Designing a minibinder against a LysR-type helix-turn-helix protein

Our target is an HTH LysR-type domain-containing protein from Paraburkholderia domus, and the sequence here may be just one domain of it. The site is a largely hydrophobic patch on its helices, bordered by polar side chains, loops and a short strand.

Here is the target: MNRIGALLMDKLHAMTTFVRVVEAQSFSKAAETLSMPRSSVTTTIKNLEGHLGTPLLRRSTRTLSLTDAGAYERTCRG

And here is the starting design, a 74-residue minibinder: MSEEIYRRGKEELIAILRESDDPDAEKWIRVVRSASNDEIDVLVTLVEVAKRNGWSREATQKILILLVKLLAEQ

Folding the sequences together gives this model.
Amino acid sequence: MNRIGALLMDKLHAMTTFVRVVEAQSFSKAAETLSMPRSSVTTTIKNLEGHLGTPLLRRSTRTLSLTDAGAYERTCRG
Amino acid sequence: MSEEIYRRGKEELIAILRESDDPDAEKWIRVVRSASNDEIDVLVTLVEVAKRNGWSREATQKILILLVKLLAEQ
Repeated sequence: MNRIGALLMDKLHAMTTFVRVVEAQSFSKAAETLSMPRSSVTTTIKNLEGHLGTPLLRRSTRTLSLTDAGAYERTCRG
Repeated sequence: MSEEIYRRGKEELIAILRESDDPDAEKWIRVVRSASNDEIDVLVTLVEVAKRNGWSREATQKILILLVKLLAEQ
């Protein structure tokens, strides 16, 4: 239980930001769509994952977030 | 117009939760029923985007449940 103000997170805003990143498959595109700085998108998602205690854009979803190397591996069929 | 869309969205989310293996699925369904329209819109969009991006059914259910748990934090 963290009582240091961690409950100040805007749940709807954080969820929306996450969904836009997944939809765009790009932090930069999501930031543009949301009219937010890219760093704010990154921070919002990190705070959401910290609050939930689990990553949301991990390999378990088979949906890759962009990495620092830009090694976004496309799903190949077949 | 918006009320019917959100009602259908709730039904879609509930169907997904009902078919999950989560032992607390009925609890999450109750949370969805009480969620605001803005919250429903975000959750439905998540599900649609997850399907479009080829997420497994299990991964989609897990993330949906995590977000519903977030809403349940009153």

All structures and outcomes that follow are computed estimates, which only experiments could confirm.

At the start, the binder's third helix lays V42, L43, T45, L46 and V49 along the target helix running through L12, M15, F18, V19, V22 and E23. In the binder's fourth helix, I63 meets target F18, while L67, L70 and L71 gather around target M15. Each variant is made from the best design so far, which we call the baseline, and is compared with it.

1. We begin with V49T+W55E+K62R, which scores above the starting design and becomes the baseline. In a binder loop, W55 rests on target V22, whereas E55 lies against the target strand at S65 and L66 and hydrogen bonds to the backbone of the latter. Binder R62 reaches target G70, where lysine has no steady partner, and T49 keeps valine's contacts with target V22 and E23. A carboxylate suits an exposed backbone amide, so the strand contact may help, but we cannot divide the credit. All three replacements carry forward.

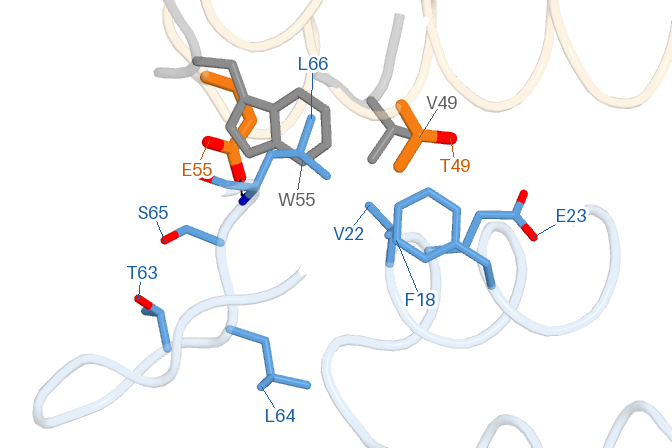
W55E and V49T near target V22, E23, S65 and L66, with old side chains in gray, new ones in orange and target residues in blue. Dashes in these pictures mark polar contacts in a single prediction; the discussion ignores those that don't recur across predictions.

2. E39N+E73G+Q74W scores below the baseline. At the binder's tail, E73 has a backbone hydrogen bond with target K11, and both leans on and hydrogen bonds to target H51. Glycine only grazes K11. The new W74 gains a backbone hydrogen bond with target H51 and meets target L52, while binder position 39 stays peripheral. The tryptophan's contacts apparently fail to repay what is lost.

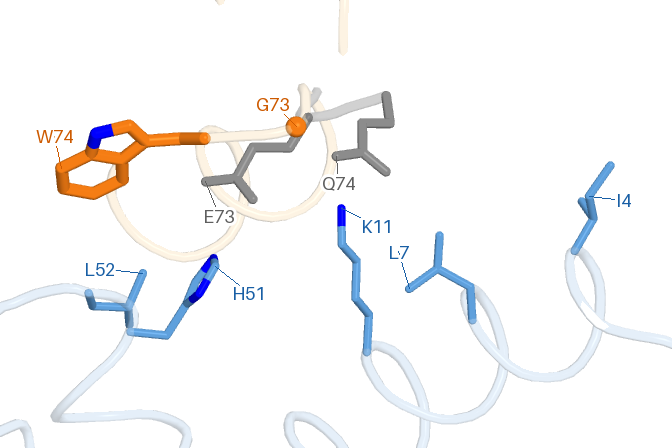
E73G and Q74W beside target K11, H51 and L52.

3. With E55K+R62P+L71I, the design scores below the baseline. Binder K55 still touches target L66 but lacks the hydrogen bond, as we expect of an amine, which cannot accept one when charged. Binder position 62 shifts from target G70 to A69, and I71 stays on target M15. The missing bond and a proline in the fourth helix are both plausible costs.

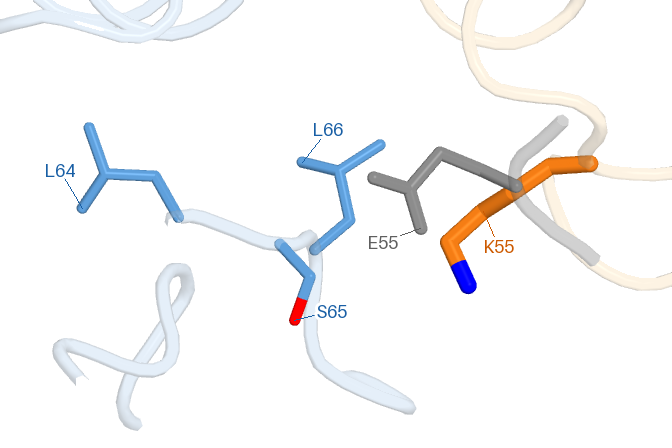
E55K beside target L64, S65 and L66.

4. T49N+E55G+L70V scores far below the baseline. Each replacement gives something up: N49 loses target V22, G55 lets go of the strand, and V70, though it meets target L52, loses target M15 and the backbone hydrogen bond with target K11. Weakening several parts of the interface together probably accounts for the size of the drop.

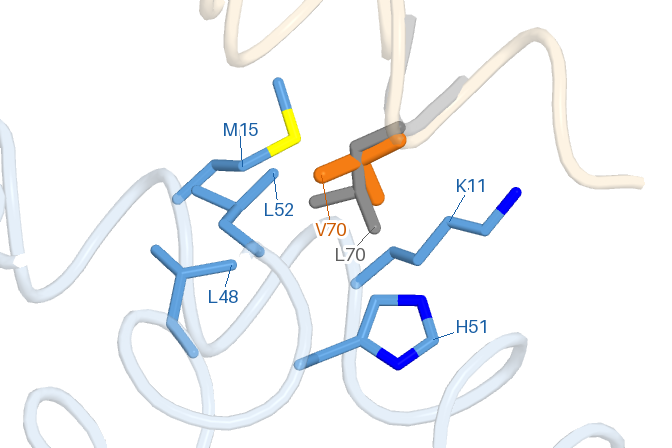
L70V among target K11, M15, L48, H51 and L52.

5. Next is E39D+A50F+I63A, which scores far below the baseline. The complex cannot be modelled with confidence, so we have only the old contacts to go on. Binder I63 nestles among target F18, L56, L66 and A69, and alanine could leave a hollow there. Binder A50 just brushes target L66, where phenylalanine might crowd, and E39 is marginal. Which replacement matters most remains open.

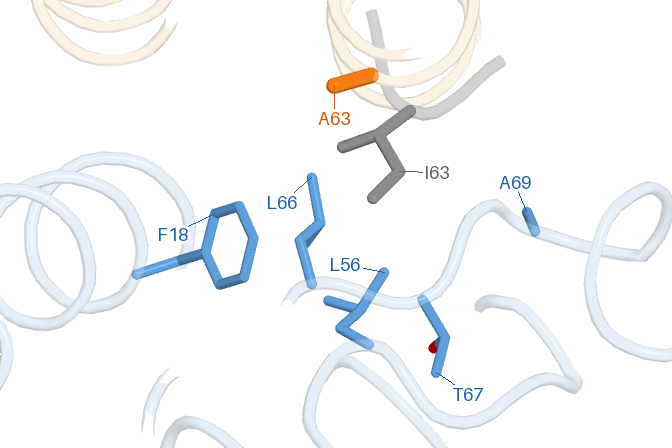
I63A with target F18, L56, L66, T67 and A69.

6. D38N+E58K+R62Q scores about level with the baseline, which we keep. Binder position 38 only skims target L12 either way, position 58 has no lasting target contact, and Q62 meets target G70 just as arginine does. These positions seem tolerant of changes in charge, at least in this combination.

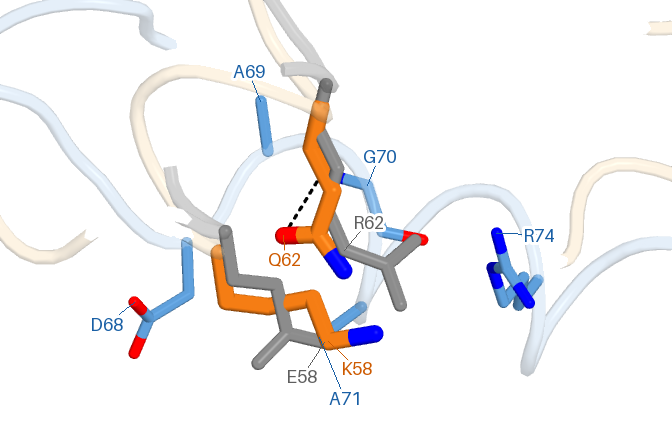
R62Q and E58K, shown with target D68, A69 and G70.

7. The single replacement I65A also scores roughly even, and the baseline stands. Although this position is on the binder's fourth helix, neither side chain steadily touches the target. That is probably why a large hydrophobic group can be trimmed here with so little effect.

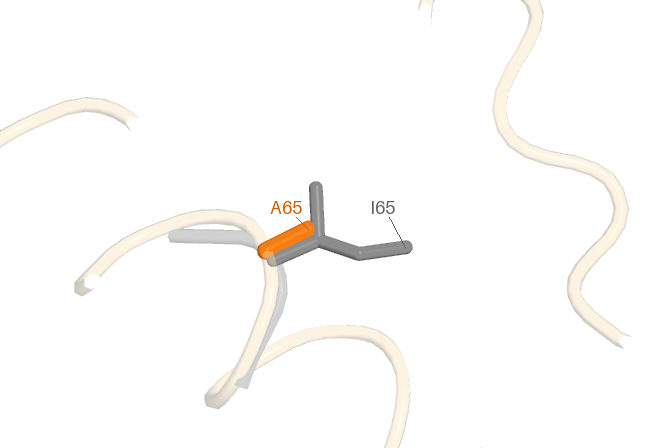
I65A on the binder, with no target residue near enough to draw.

8. E73D scores below the baseline. Aspartate keeps the charge but is one methylene shorter. The hydrogen bonds with target K11 and H51 disappear, along with the packing against H51, leaving a faint touch on K11. Since this replacement comes alone, we can infer that negative charge is not enough at binder position 73, and that reach and geometry matter.

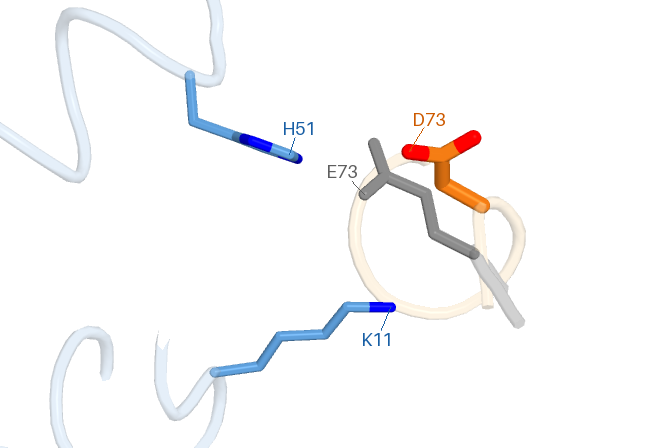
E73D beside target K11 and H51.

9. Now take I63A+L66R+E73Q, which scores below the baseline. Binder A63 keeps target L66 but loses F18, L56 and A69. Binder Q73 retains a hydrogen bond to target H51 but not to K11. Meanwhile, binder R66 trades target L52 and A69 for T54, L56 and a hydrogen bond to the T67 backbone, and binder L70 widens its contacts. These gains appear insufficient. Notice that a pose is still obtained, so I63A does not always abolish one.

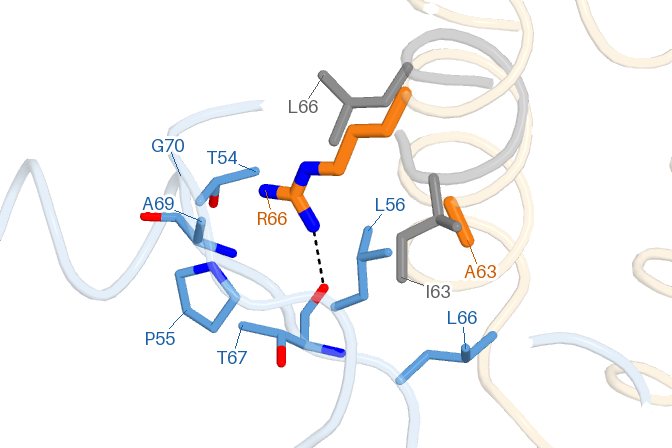
L66R and I63A near target T54, L56, L66 and T67.

10. On its own, L43R scores below the baseline. Both side chains touch target M15 from the third helix. Elsewhere, binder E73 gains a salt bridge with target K11, while binder V42, T45 and L66 lose target T16, E23 and A69, respectively. A likely reading is that methionine's nonpolar side chain prefers leucine to a charged neighbor, and an added salt bridge does not guarantee a better design.

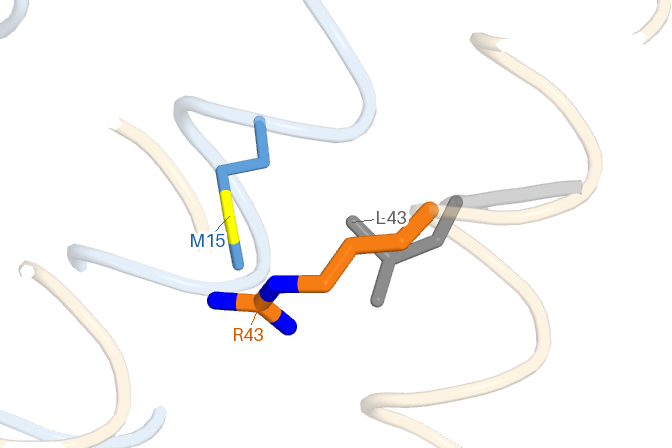
L43R next to target M15.

11. L71M scores above the baseline and is carried forward. At the end of the binder's fourth helix, methionine lies against target M15, as leucine does. Binder V42 picks up target V19, and binder L66 loses target A69. The contacts alone do not explain the gain, though a flexible, unbranched side chain may fit the target's methionine more closely.

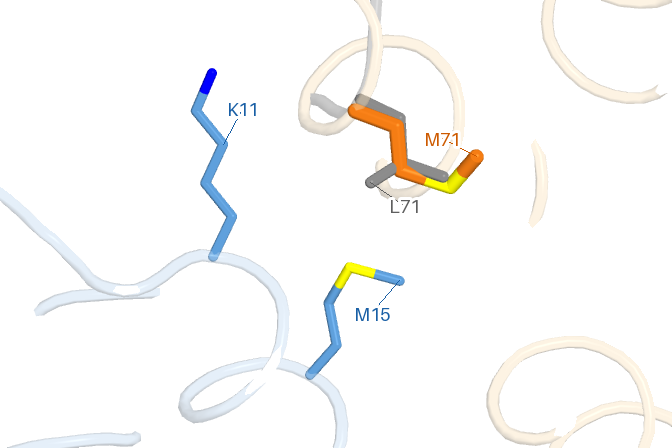
L71M beside target K11 and M15.

12. Against this new baseline, L46A+E55D+R62Y scores far below. No reliable arrangement of the complex emerges. In the baseline, binder L46 covers target F18 and V19, E55 holds the target strand, and R62 touches target A69. Alanine removes much of a hydrophobic side chain and aspartate may fall short of the strand, but we cannot separate those effects from the tyrosine's.

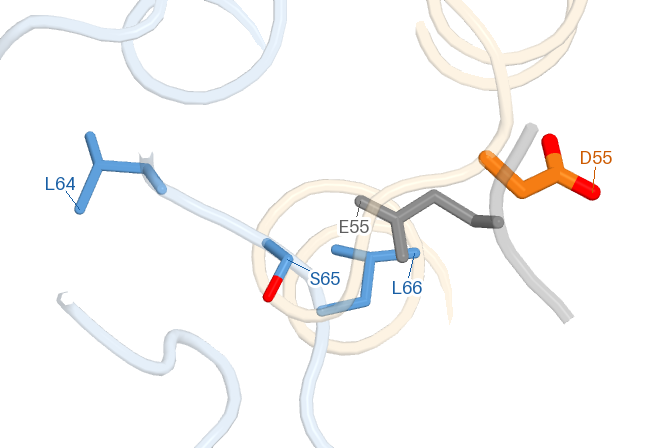
E55D, laid onto the earlier design's pose, with target L64, S65 and L66.

13. Q74E scores on a par with the baseline and is not kept. The binder's terminal glutamine only grazes target K11, and glutamate makes no steady contact at all. An opposite charge near a lysine need not form a salt bridge, perhaps because a chain end is so mobile.

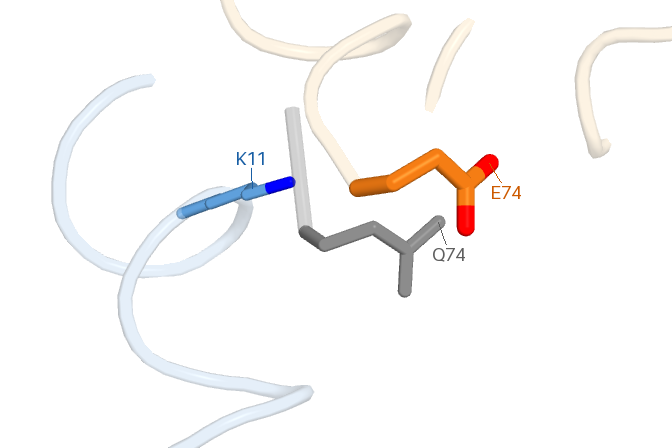
Q74E with target K11.

14. With L70A alone, the design scores far below the baseline. The backbone hydrogen bond with target K11 survives, but the packing against target K11 and M15 is gone, and binder V42 loses target V19. Binder N53 gains a hydrogen bond to the target V22 backbone without rescuing the result. The value of position 70 therefore seems to lie largely in leucine's nonpolar bulk.

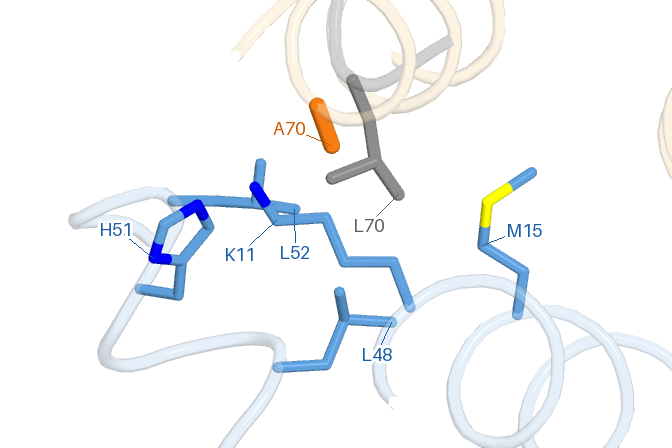
L70A among target K11, M15, L48, H51 and L52.

15. L46V scores far below the baseline. Valine still touches target F18 and V19 from the third helix, so the list of partners does not explain the drop. Being shorter and branched next to the backbone, it may fill the space less well, and it generally favors helices less than leucine does. Even a conservative replacement can be costly.

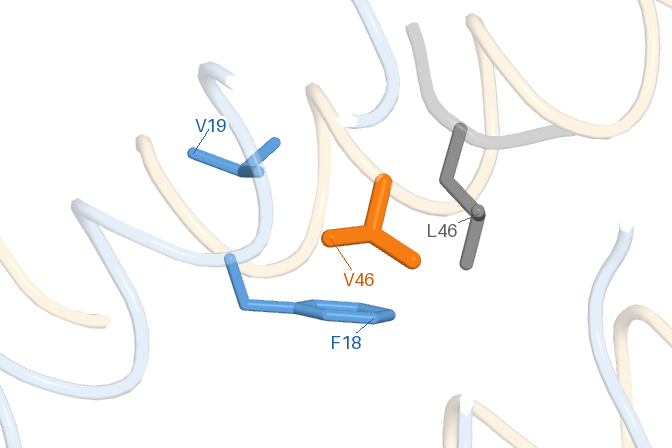
L46V against target F18 and V19.

16. R62N+L66Y+E73K scores far below the baseline. Binder Y66 keeps target L52 and adds T54 and A69, but N62 only skims the target loop around A69, and binder L67 loses target F18. Binder K73 keeps the backbone hydrogen bond with target K11 while losing H51. That loss, with a positive charge placed near the target's lysine, may contribute, although no replacement is isolated here.

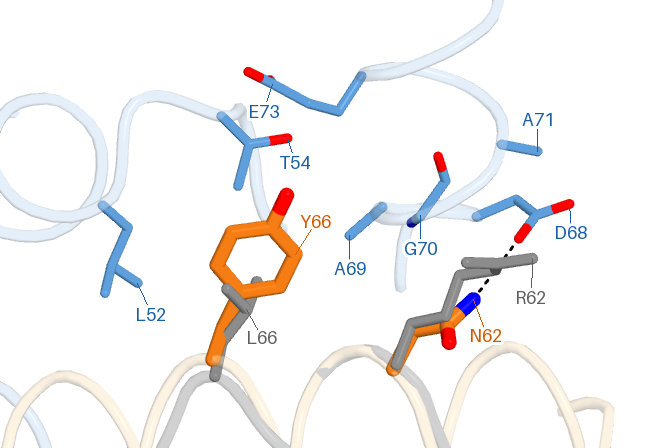
L66Y and R62N near target L52, T54, D68, A69 and G70.

17. The combination L43F+N53A+R62K scores far below the baseline. Despite its size, binder F43 hardly reaches target M15. Binder A53 loses asparagine's light contact with target V22 and Q25, and position 62 moves from target A69 to G70. A poorer fit against M15 would agree with the L43R result, but these modest changes only partly explain so large a fall.

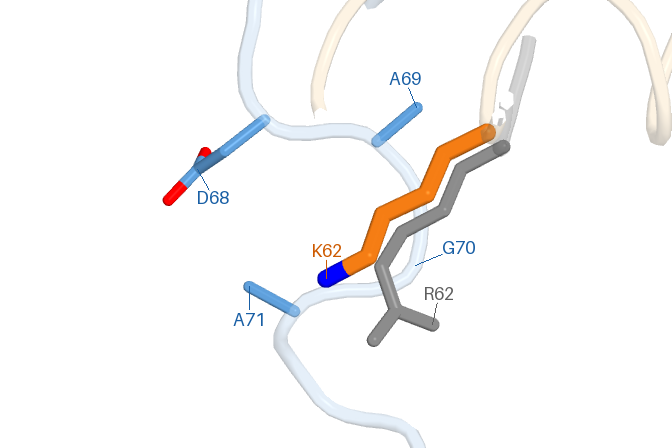
R62K beside target D68, A69, G70 and A71.

18. T45K+L46F+E55L scores far below the baseline. Binder K45 loses target E23, despite their opposite charges. Binder F46 keeps target F18 but loses V19, and L55 touches target L66 with no way for its side chain to hydrogen bond. Binder V42 and L67 lose packing too, suggesting that the rigid ring may disturb how the helices sit, though any of the replacements could contribute.

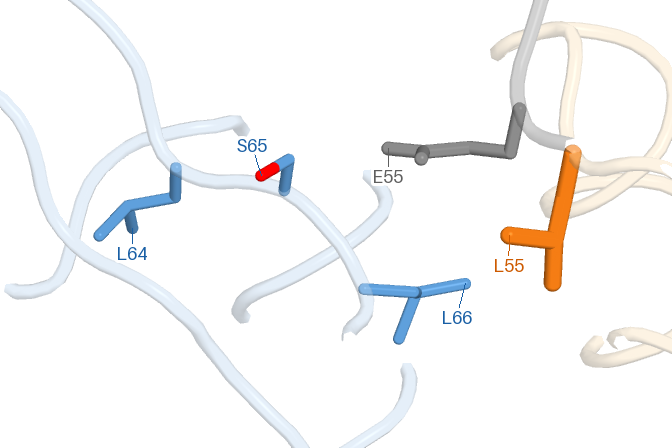
E55L beside target L64, S65 and L66.

The best design overall is variant 11, carrying V49T+W55E+K62R+L71M. It scores far above the starting design, and its interface is predicted with confidence.

Here is its sequence: MSEEIYRRGKEELIAILRESDDPDAEKWIRVVRSASNDEIDVLVTLVETAKRNGESREATQRILILLVKLMAEQ

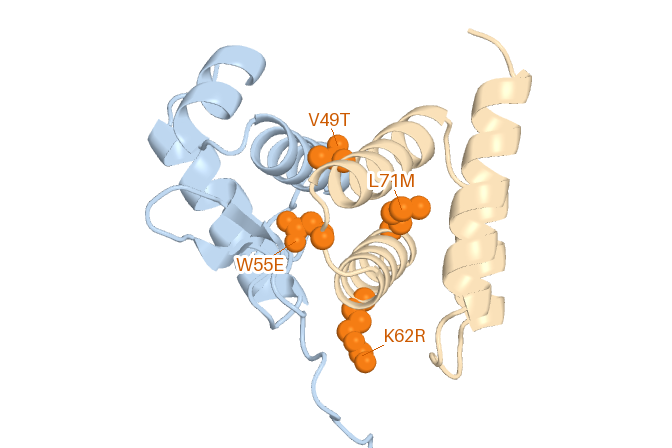
The whole final complex, with the target in pale blue, the binder in pale orange and side chains that differ from the start as orange spheres.

So what does this target want? The predictions favor closely fitted nonpolar side chains over target M15, F18 and V19. Single replacements support leucine at binder positions 46 and 70 most strongly, along with leucine at 43 and methionine at 71. Binder V42, I63 and L67 complete that surface, although none is tested alone.

At the edges, the predictions favor glutamate at binder position 73, reaching target K11 and H51, and at position 55, reaching the backbone of target L66. The evidence for E55, like that for T49 and R62, comes only from combinations. Binder positions 38, 58, 65 and 74 look tolerant, and 62 appears to accept glutamine. For predicted binding, the things to avoid are shrinking binder L46 or L70, putting a positive charge at 43 and shortening E73, and probably also trimming I63, placing aromatic rings at 43 or 46, or giving up the hydrogen bond from E55.